Q: A tryptophan flanked by a proline and a histidine marks a loop in the binding site on this target, a ferredoxin from Acidobacteriota. The binder is a nanobody.

Target: MPGAFRFAGVMALVRVAAAADLGADSVLEVLVGDTPYAICNVGGKITALYGICPHRGGPLGQGAIAGQNVLCPWHAWEWNCATGVNDMDPSKKVAVCDLKIEGGEILLSLPD

Starting nanobody: EVQLVESGGGLVQAGDSLRLSCTASGRTLGDDAVAWFRQAPGKEREFVSVIFLRPGKTDYADSVRGRFSISADSAKNTVYLQMNSLKPEDTAVYYCAVMSEPRWGGRERAEAYDHWGQGTQVTVSS

Structure prediction before any mutation:
Amino acid sequence: MPGAFRFAGVMALVRVAAAADLGADSVLEVLVGDTPYAICNVGGKITALYGICPHRGGPLGQGAIAGQNVLCPWHAWEWNCATGVNDMDPSKKVAVCDLKIEGGEILLSLPD
Amino acid sequence: EVQLVESGGGLVQAGDSLRLSCTASGRTLGDDAVAWFRQAPGKEREFVSVIFLRPGKTDYADSVRGRFSISADSAKNTVYLQMNSLKPEDTAVYYCAVMSEPRWGGRERAEAYDHWGQGTQVTVSS
Repeated sequence: MPGAFRFAGVMALVRVAAAADLGADSVLEVLVGDTPYAICNVGGKITALYGICPHRGGPLGQGAIAGQNVLCPWHAWEWNCATGVNDMDPSKKVAVCDLKIEGGEILLSLPD
Repeated sequence: EVQLVESGGGLVQAGDSLRLSCTASGRTLGDDAVAWFRQAPGKEREFVSVIFLRPGKTDYADSVRGRFSISADSAKNTVYLQMNSLKPEDTAVYYCAVMSEPRWGGRERAEAYDHWGQGTQVTVSS
């Protein structure tokens, strides 16, 4: 068989943090391999974004929560924690990563 | 090399307004953060205000919030500090500073800024 023929990967759940370690209105950087993700807690709702700011590559997970948004620690660009959409330009976004909470653990749903 | 020149200082009465300018030369400011600091006699430099030029996000020291406003004119490579409702406590030398690799968390620390102007005196008489 030709080597270029591949099946699409299934999604896998990857444990990245305990939910108890992510306080209200805070953000946490987690790494899966070399890929960073920003895990946001806004008012008790936990969401996940791809962790690299589209502006200049700043580490979103090392930033802070501002209202409904994560604020990049470099130039303070803000991205909605649920939708990934920029606060000033709706054509700009950060990818949203699905997750679930099982037994108090945060699991990211990532391609395998 | 960026060079920063402040202007617009002077002697004013309490309650007056004054606008300071910080003009950069040597390069065009882009993704920089530009801040105003001030230093009264016998005191440490203290943070006044900052603008992160893209996306235009600003912050202020609590002592000036609501009275001072920072802005930029990219066509003129210039940052402004509009100072309203001036008080004798605002008397200081005002410095413009640039953080060429900006970080939000470092915005209030003078050590995070890599280029400084020479300062402009603001004196507010009671």

How do they meet?

A: Every structure and binding outcome here is predicted from modelled complexes, not measured. Numbering runs sequentially along each chain, without an antibody scheme. The nanobody's CDR1 loop meets target H55 and R56, CDR2 lies along H75 to E78, and CDR3 covers L71 and P73 to A76. Each candidate mutates the best design so far, and only improvements carry forward.

Q: Take D to F at position 31, R to L at 54 and P to K at 102. Is predicted binding up, down or flat?

A: Far down. Binder D31 originally forms a salt bridge with target R56, R54 has a backbone hydrogen bond to target W77, and P102 rests against target H75. The candidate cannot be placed reliably, and no single mutation can be blamed.

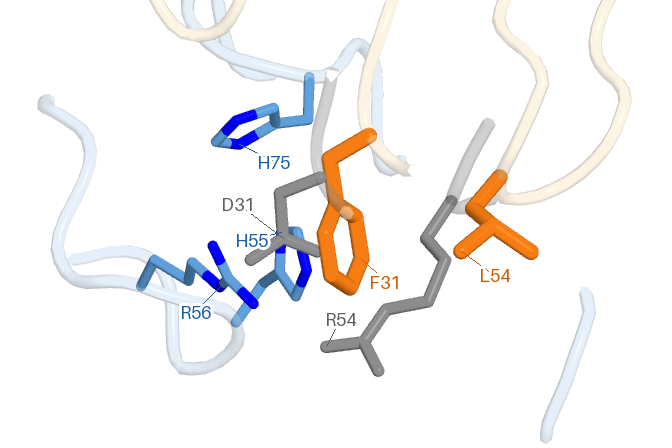
D to F at 31 and R to L at 54, old side chains gray and new orange, with target H55, R56 and H75 in blue. Each close-up shows one of several predicted models, with close polar atoms joined by dashes; a bond that most other predictions lack is treated as absent in the text.

Q: Is G to F at position 105 predicted to weaken or strengthen the grip?

A: Strengthen it. This CDR3 glycine only grazes target P73, whereas phenylalanine lies against G63, A64 and P73. The ring probably covers a surface left accessible by those small residues. The mutation is kept.

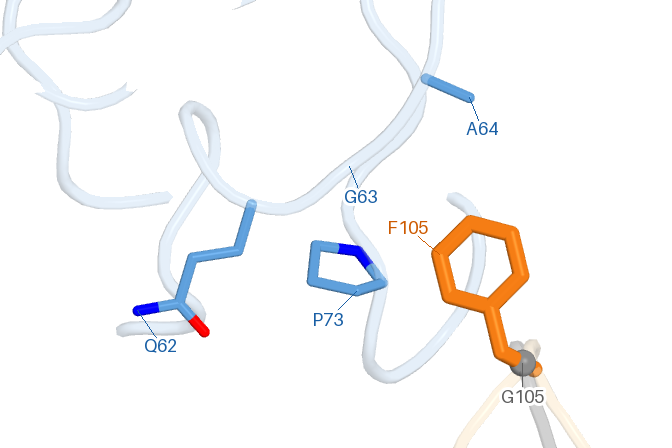
G to F at 105, with target G63, A64 and P73.

Q: Does D to S at position 31 favour or disfavour modelled binding?

A: It strongly disfavours it. The aspartate hydrogen-bonds to target H55 and pairs with R56. Serine is shorter and neutral, which may explain why the model finds no dependable fit.

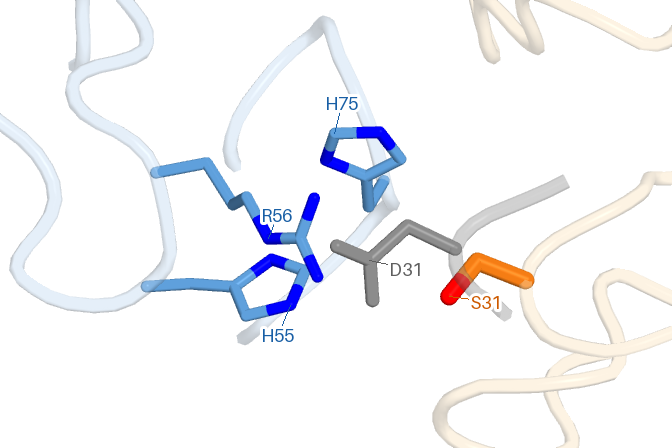
D to S at 31, with target H55, R56 and H75.

Q: Do P to G at position 55, K to L at 57 and P to A at 102 tighten or loosen the modelled complex?

A: They loosen it greatly. Both prolines touch target H75, P55 also meets target W77, and binder K57 forms a salt bridge with target E78. Lost rigidity or lost charge could matter, but the new arrangement is uncertain.

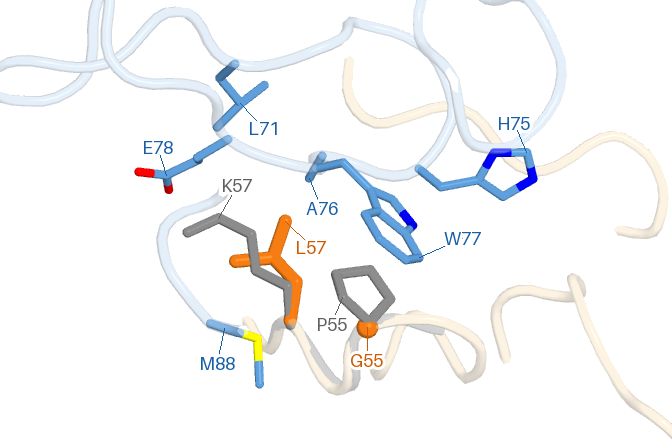
K to L at 57 and P to G at 55, laid onto the earlier pose, with target H75, W77 and E78.

Q: With R to Y at position 54, W to Y at 104 and A to E at 110, is the candidate expected to bind less well?

A: No, better, and all three carry forward. Y54 in CDR2 keeps the backbone hydrogen bond to target W77 and adds packing against target H55 and W77. Y104 makes the same contacts as the tryptophan, and position 110 has no lasting contact either way. Elsewhere, binder D31 gains packing with target H75, while K57 leaves target L71. The new ring at 54 is a plausible cause, though nothing isolates it.

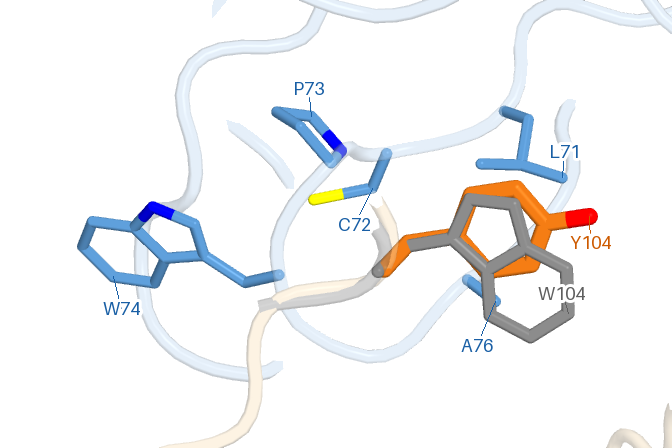
W to Y at 104, with target L71, P73, W74 and A76.

Q: Does Y to R at position 104 push predicted affinity up or down?

A: Sharply down. This CDR3 tyrosine sits against target L71, P73 and A76, while its backbone hydrogen-bonds to the backbone of P73 and W74. Charged arginine probably suits that nonpolar patch poorly, and no trustworthy complex emerges.

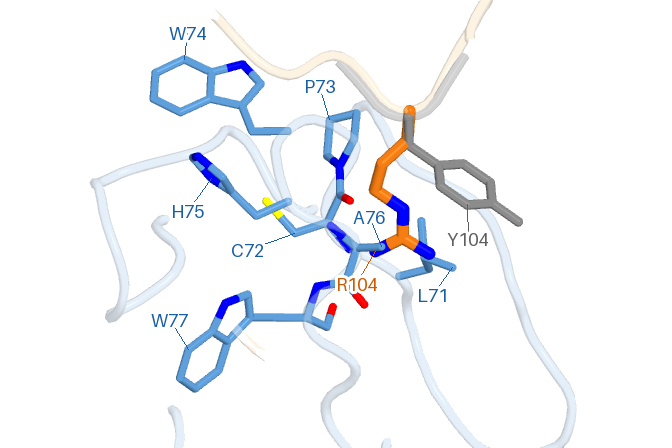
Y to R at 104, laid onto the earlier pose, with target L71, P73 and A76.

Q: Up, down or flat: what is the prediction for R to G at position 103?

A: About flat, so R103 stays. The arginine leans on target W74, which glycine hardly reaches. Binder Y104 also loses its backbone bond to W74, and D31 its packing with target H75. Those contacts appear dispensable here.

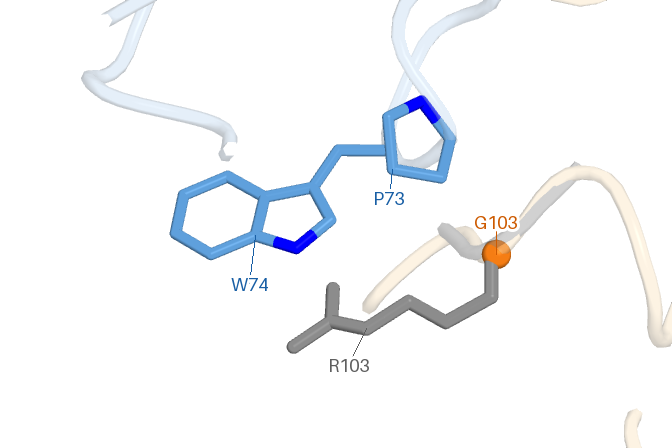
R to G at 103, with target P73 and W74.

Q: Would Y to S at position 104 weaken or strengthen the computed grip?

A: Weaken it severely, leaving the nanobody's placement in doubt. Serine could in principle make the same backbone bonds, so the ring's cover of target L71, P73 and A76 seems important.

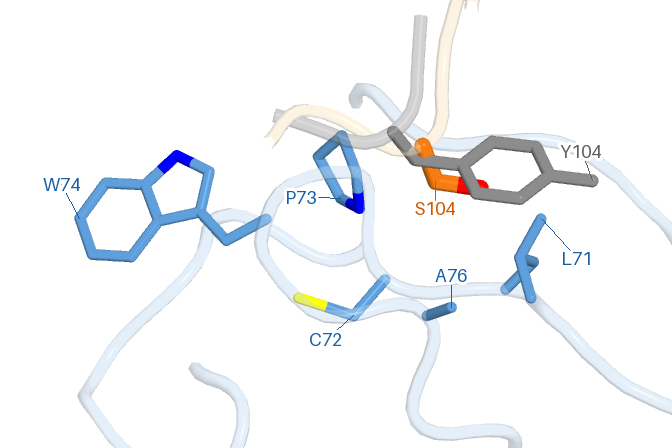
Y to S at 104, with target L71, P73 and A76.

Q: Is F to Q at position 105 favourable or unfavourable for predicted binding?

A: Very unfavourable. Packing against target G63, A64 and P73 dwindles to a brush with P73, much as with the original glycine. A flexible polar amide apparently cannot replace the ring.

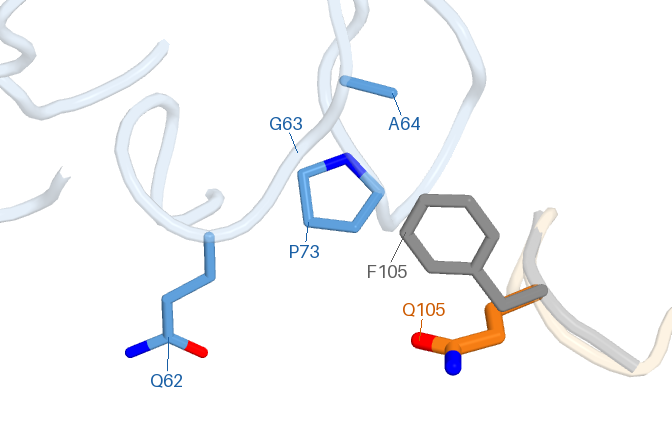
F to Q at 105, with target G63, A64 and P73.

Q: In the model, do Y to H at position 54, R to T at 103 and F to W at 105 tighten or loosen the complex?

A: They loosen it. H54 keeps its contacts with target W77 but trades packing against target H55 for a hydrogen bond. T103 scarcely meets target W74. W105 still covers target G63 and A64 and hydrogen-bonds to the Q62 backbone, but leaves P73. Binder Y104 loses its packing with target A76 and its bond to W74. The new hydrogen bonds seem not to repay the lost packing.

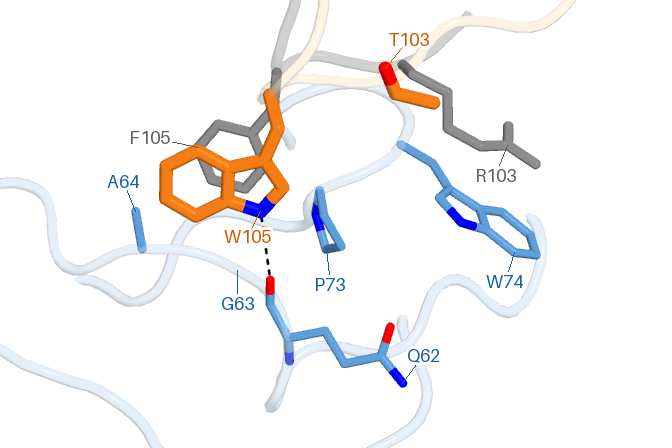
F to W at 105 and R to T at 103, with target Q62, G63, A64, P73 and W74.

Q: Is a candidate with Y to T at position 54, P to Y at 55 and R to P at 103 predicted to bind less well than the best design so far?

A: Yes, much less well. The replaced residues touch target H55, W74, H75 and W77, and proline might distort the backbone beside binder Y104. With no credible new geometry, the cause stays open.

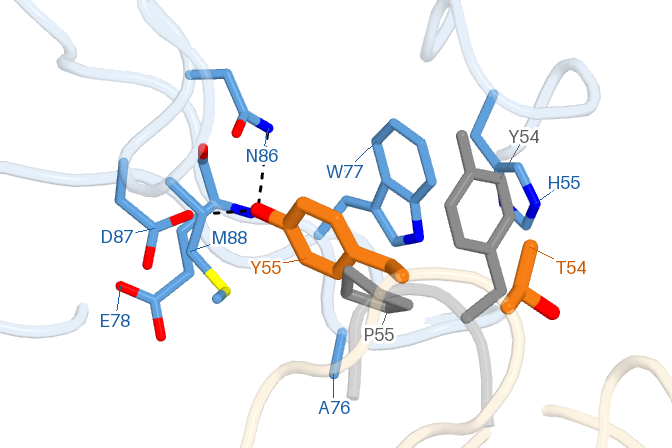
P to Y at 55 and Y to T at 54, with target H55, W77 and M88.

Q: Which way does P to M at position 55 push expected affinity?

A: Steeply down. This CDR2 proline nestles against target H75 and W77, and with methionine the model cannot settle on a fit. Proline's compact ring may hold the loop in shape.

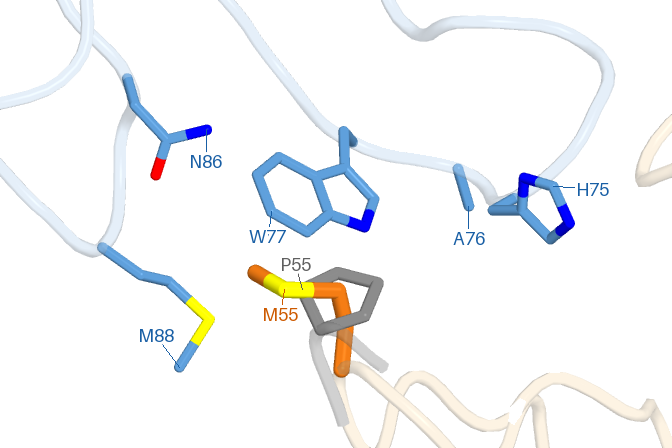
P to M at 55, with target H75, W77 and M88.

Q: Consider P to F at position 102, R to V at 103 and F to W at 105. Is computed binding up, down or flat?

A: Down by a lot. The original CDR3 residues contact target H75, W74 and the patch around G63, respectively. Extra bulk may crowd the site, but the new contacts are too uncertain to tell.

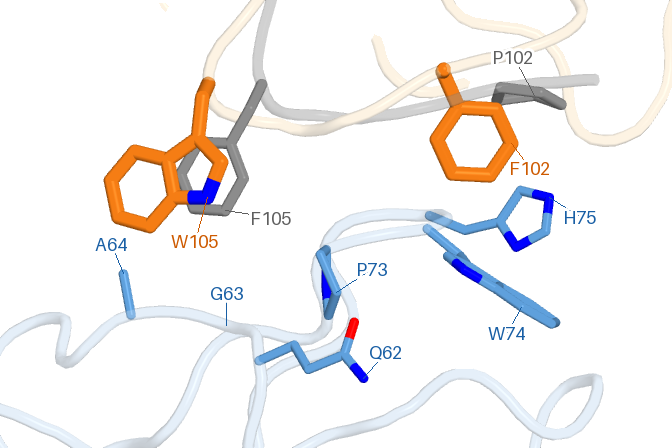
F to W at 105 and P to F at 102, with target G63, P73 and H75.

Q: Does D to N at position 31 weaken or strengthen the modelled hold?

A: It weakens it greatly. Aspartate engages target H55, R56 and H75, whereas asparagine only skims them. The two are almost the same size, which points to the negative charge facing R56.

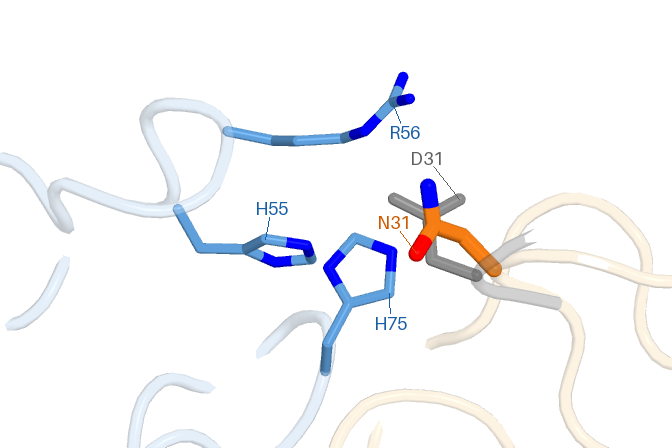
D to N at 31, with target H55, R56 and H75.

Q: Are F to L at position 52, P to S at 102 and F to L at 105 predicted to favour or disfavour binding?

A: To disfavour it heavily. Binder F52 and P102 both press on target H75, and F105 covers the patch around target G63. Smaller side chains may leave gaps, though no convincing complex shows which change matters.

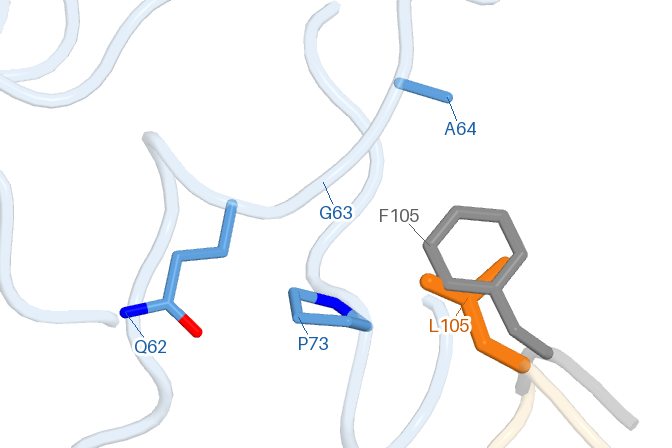
F to L at 105, with target G63, A64 and P73.

Q: Does G to L at position 106 tighten or loosen the computed complex?

A: It tightens it, and the mutation is kept. Neither residue at this CDR3 position touches the target consistently, and binder D31 loses its packing with target H75. The contacts do not explain the gain.

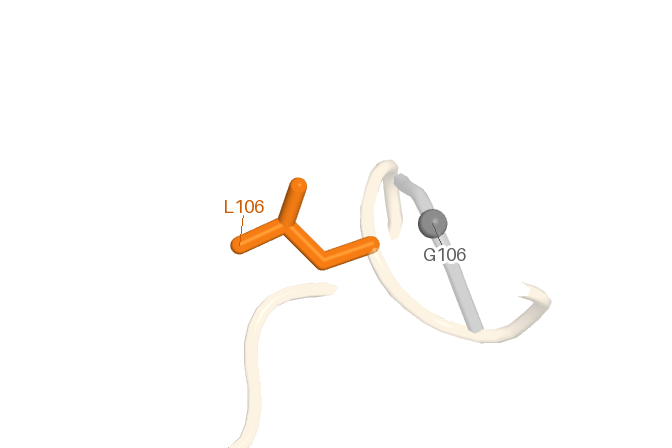
G to L at 106, with no target residue near enough to draw.

Q: With D to E at position 31, P to R at 55 and Y to N at 104, is predicted binding poorer?

A: Yes, far poorer, with no reliable placement. Glutamate keeps the charge facing target R56 but is longer, arginine replaces the proline against target W77, and asparagine removes the ring over target L71, P73 and A76. Any could contribute.

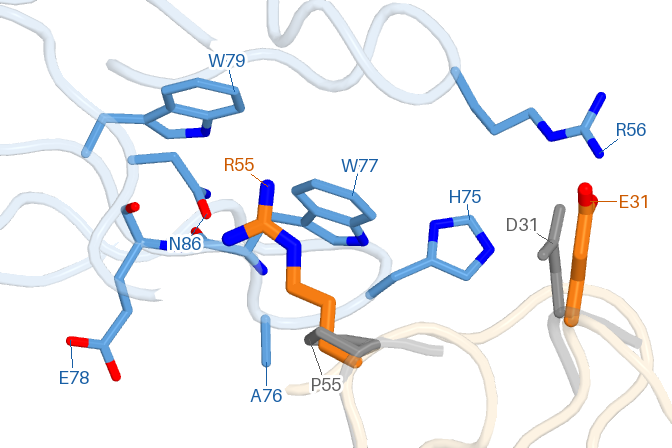
P to R at 55 and D to E at 31, laid onto the earlier pose, with target R56, H75 and W77.

Q: Would D to L at position 31 move predicted affinity up or down?

A: A long way down. Aspartate's packing with target H55 and salt bridge to R56 give way to glancing contacts. As with serine and asparagine, the missing charge is the likely reason.

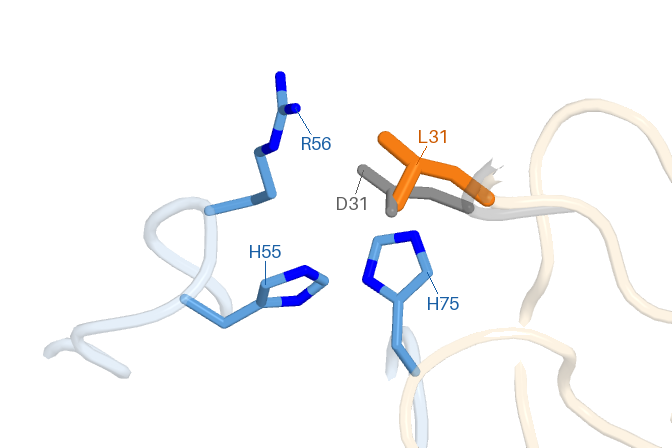
D to L at 31, with target H55, R56 and H75.

Q: Which design is best overall?

A: The one with R to Y at position 54, W to Y at 104, G to F at 105, G to L at 106 and A to E at 110. It is predicted to bind far better than the start, with moderate confidence in its interface.

Final nanobody: EVQLVESGGGLVQAGDSLRLSCTASGRTLGDDAVAWFRQAPGKEREFVSVIFLYPGKTDYADSVRGRFSISADSAKNTVYLQMNSLKPEDTAVYYCAVMSEPRYFLREREEAYDHWGQGTQVTVSS

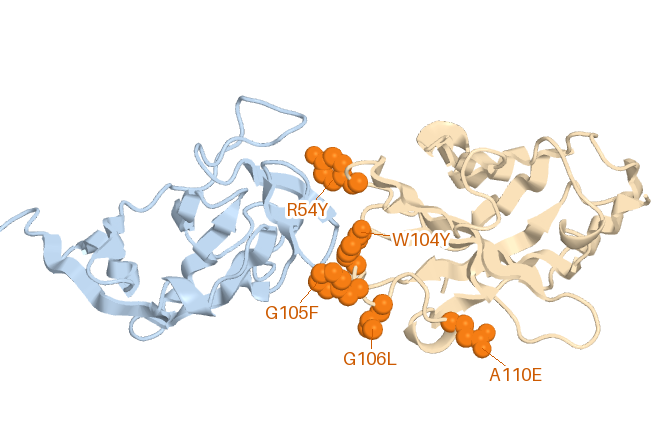
The whole final complex, target pale blue and binder pale orange, with side chains that differ from the start as orange spheres.

Q: What does this target want from a binder?

A: The predictions favour aromatic rings around target P73. At binder position 104, tyrosine or tryptophan covers target L71, P73 and A76 while pairing backbone to backbone. At 105, phenylalanine extends that cover to target G63 and A64. They also favour aspartate at 31, facing target R56, and proline at 55, against target W77. Leucine at 106 helps for reasons unknown.

The favoured design also has binder Y54 against target H55 and W77, F52 and P102 against target H75, and K57 paired with target E78, although none of these is tested alone. Position 103 tolerates glycine.

The predictions argue against neutral residues at 31, small polar or charged ones at 104, glycine or glutamine at 105, and replacing the proline at 55.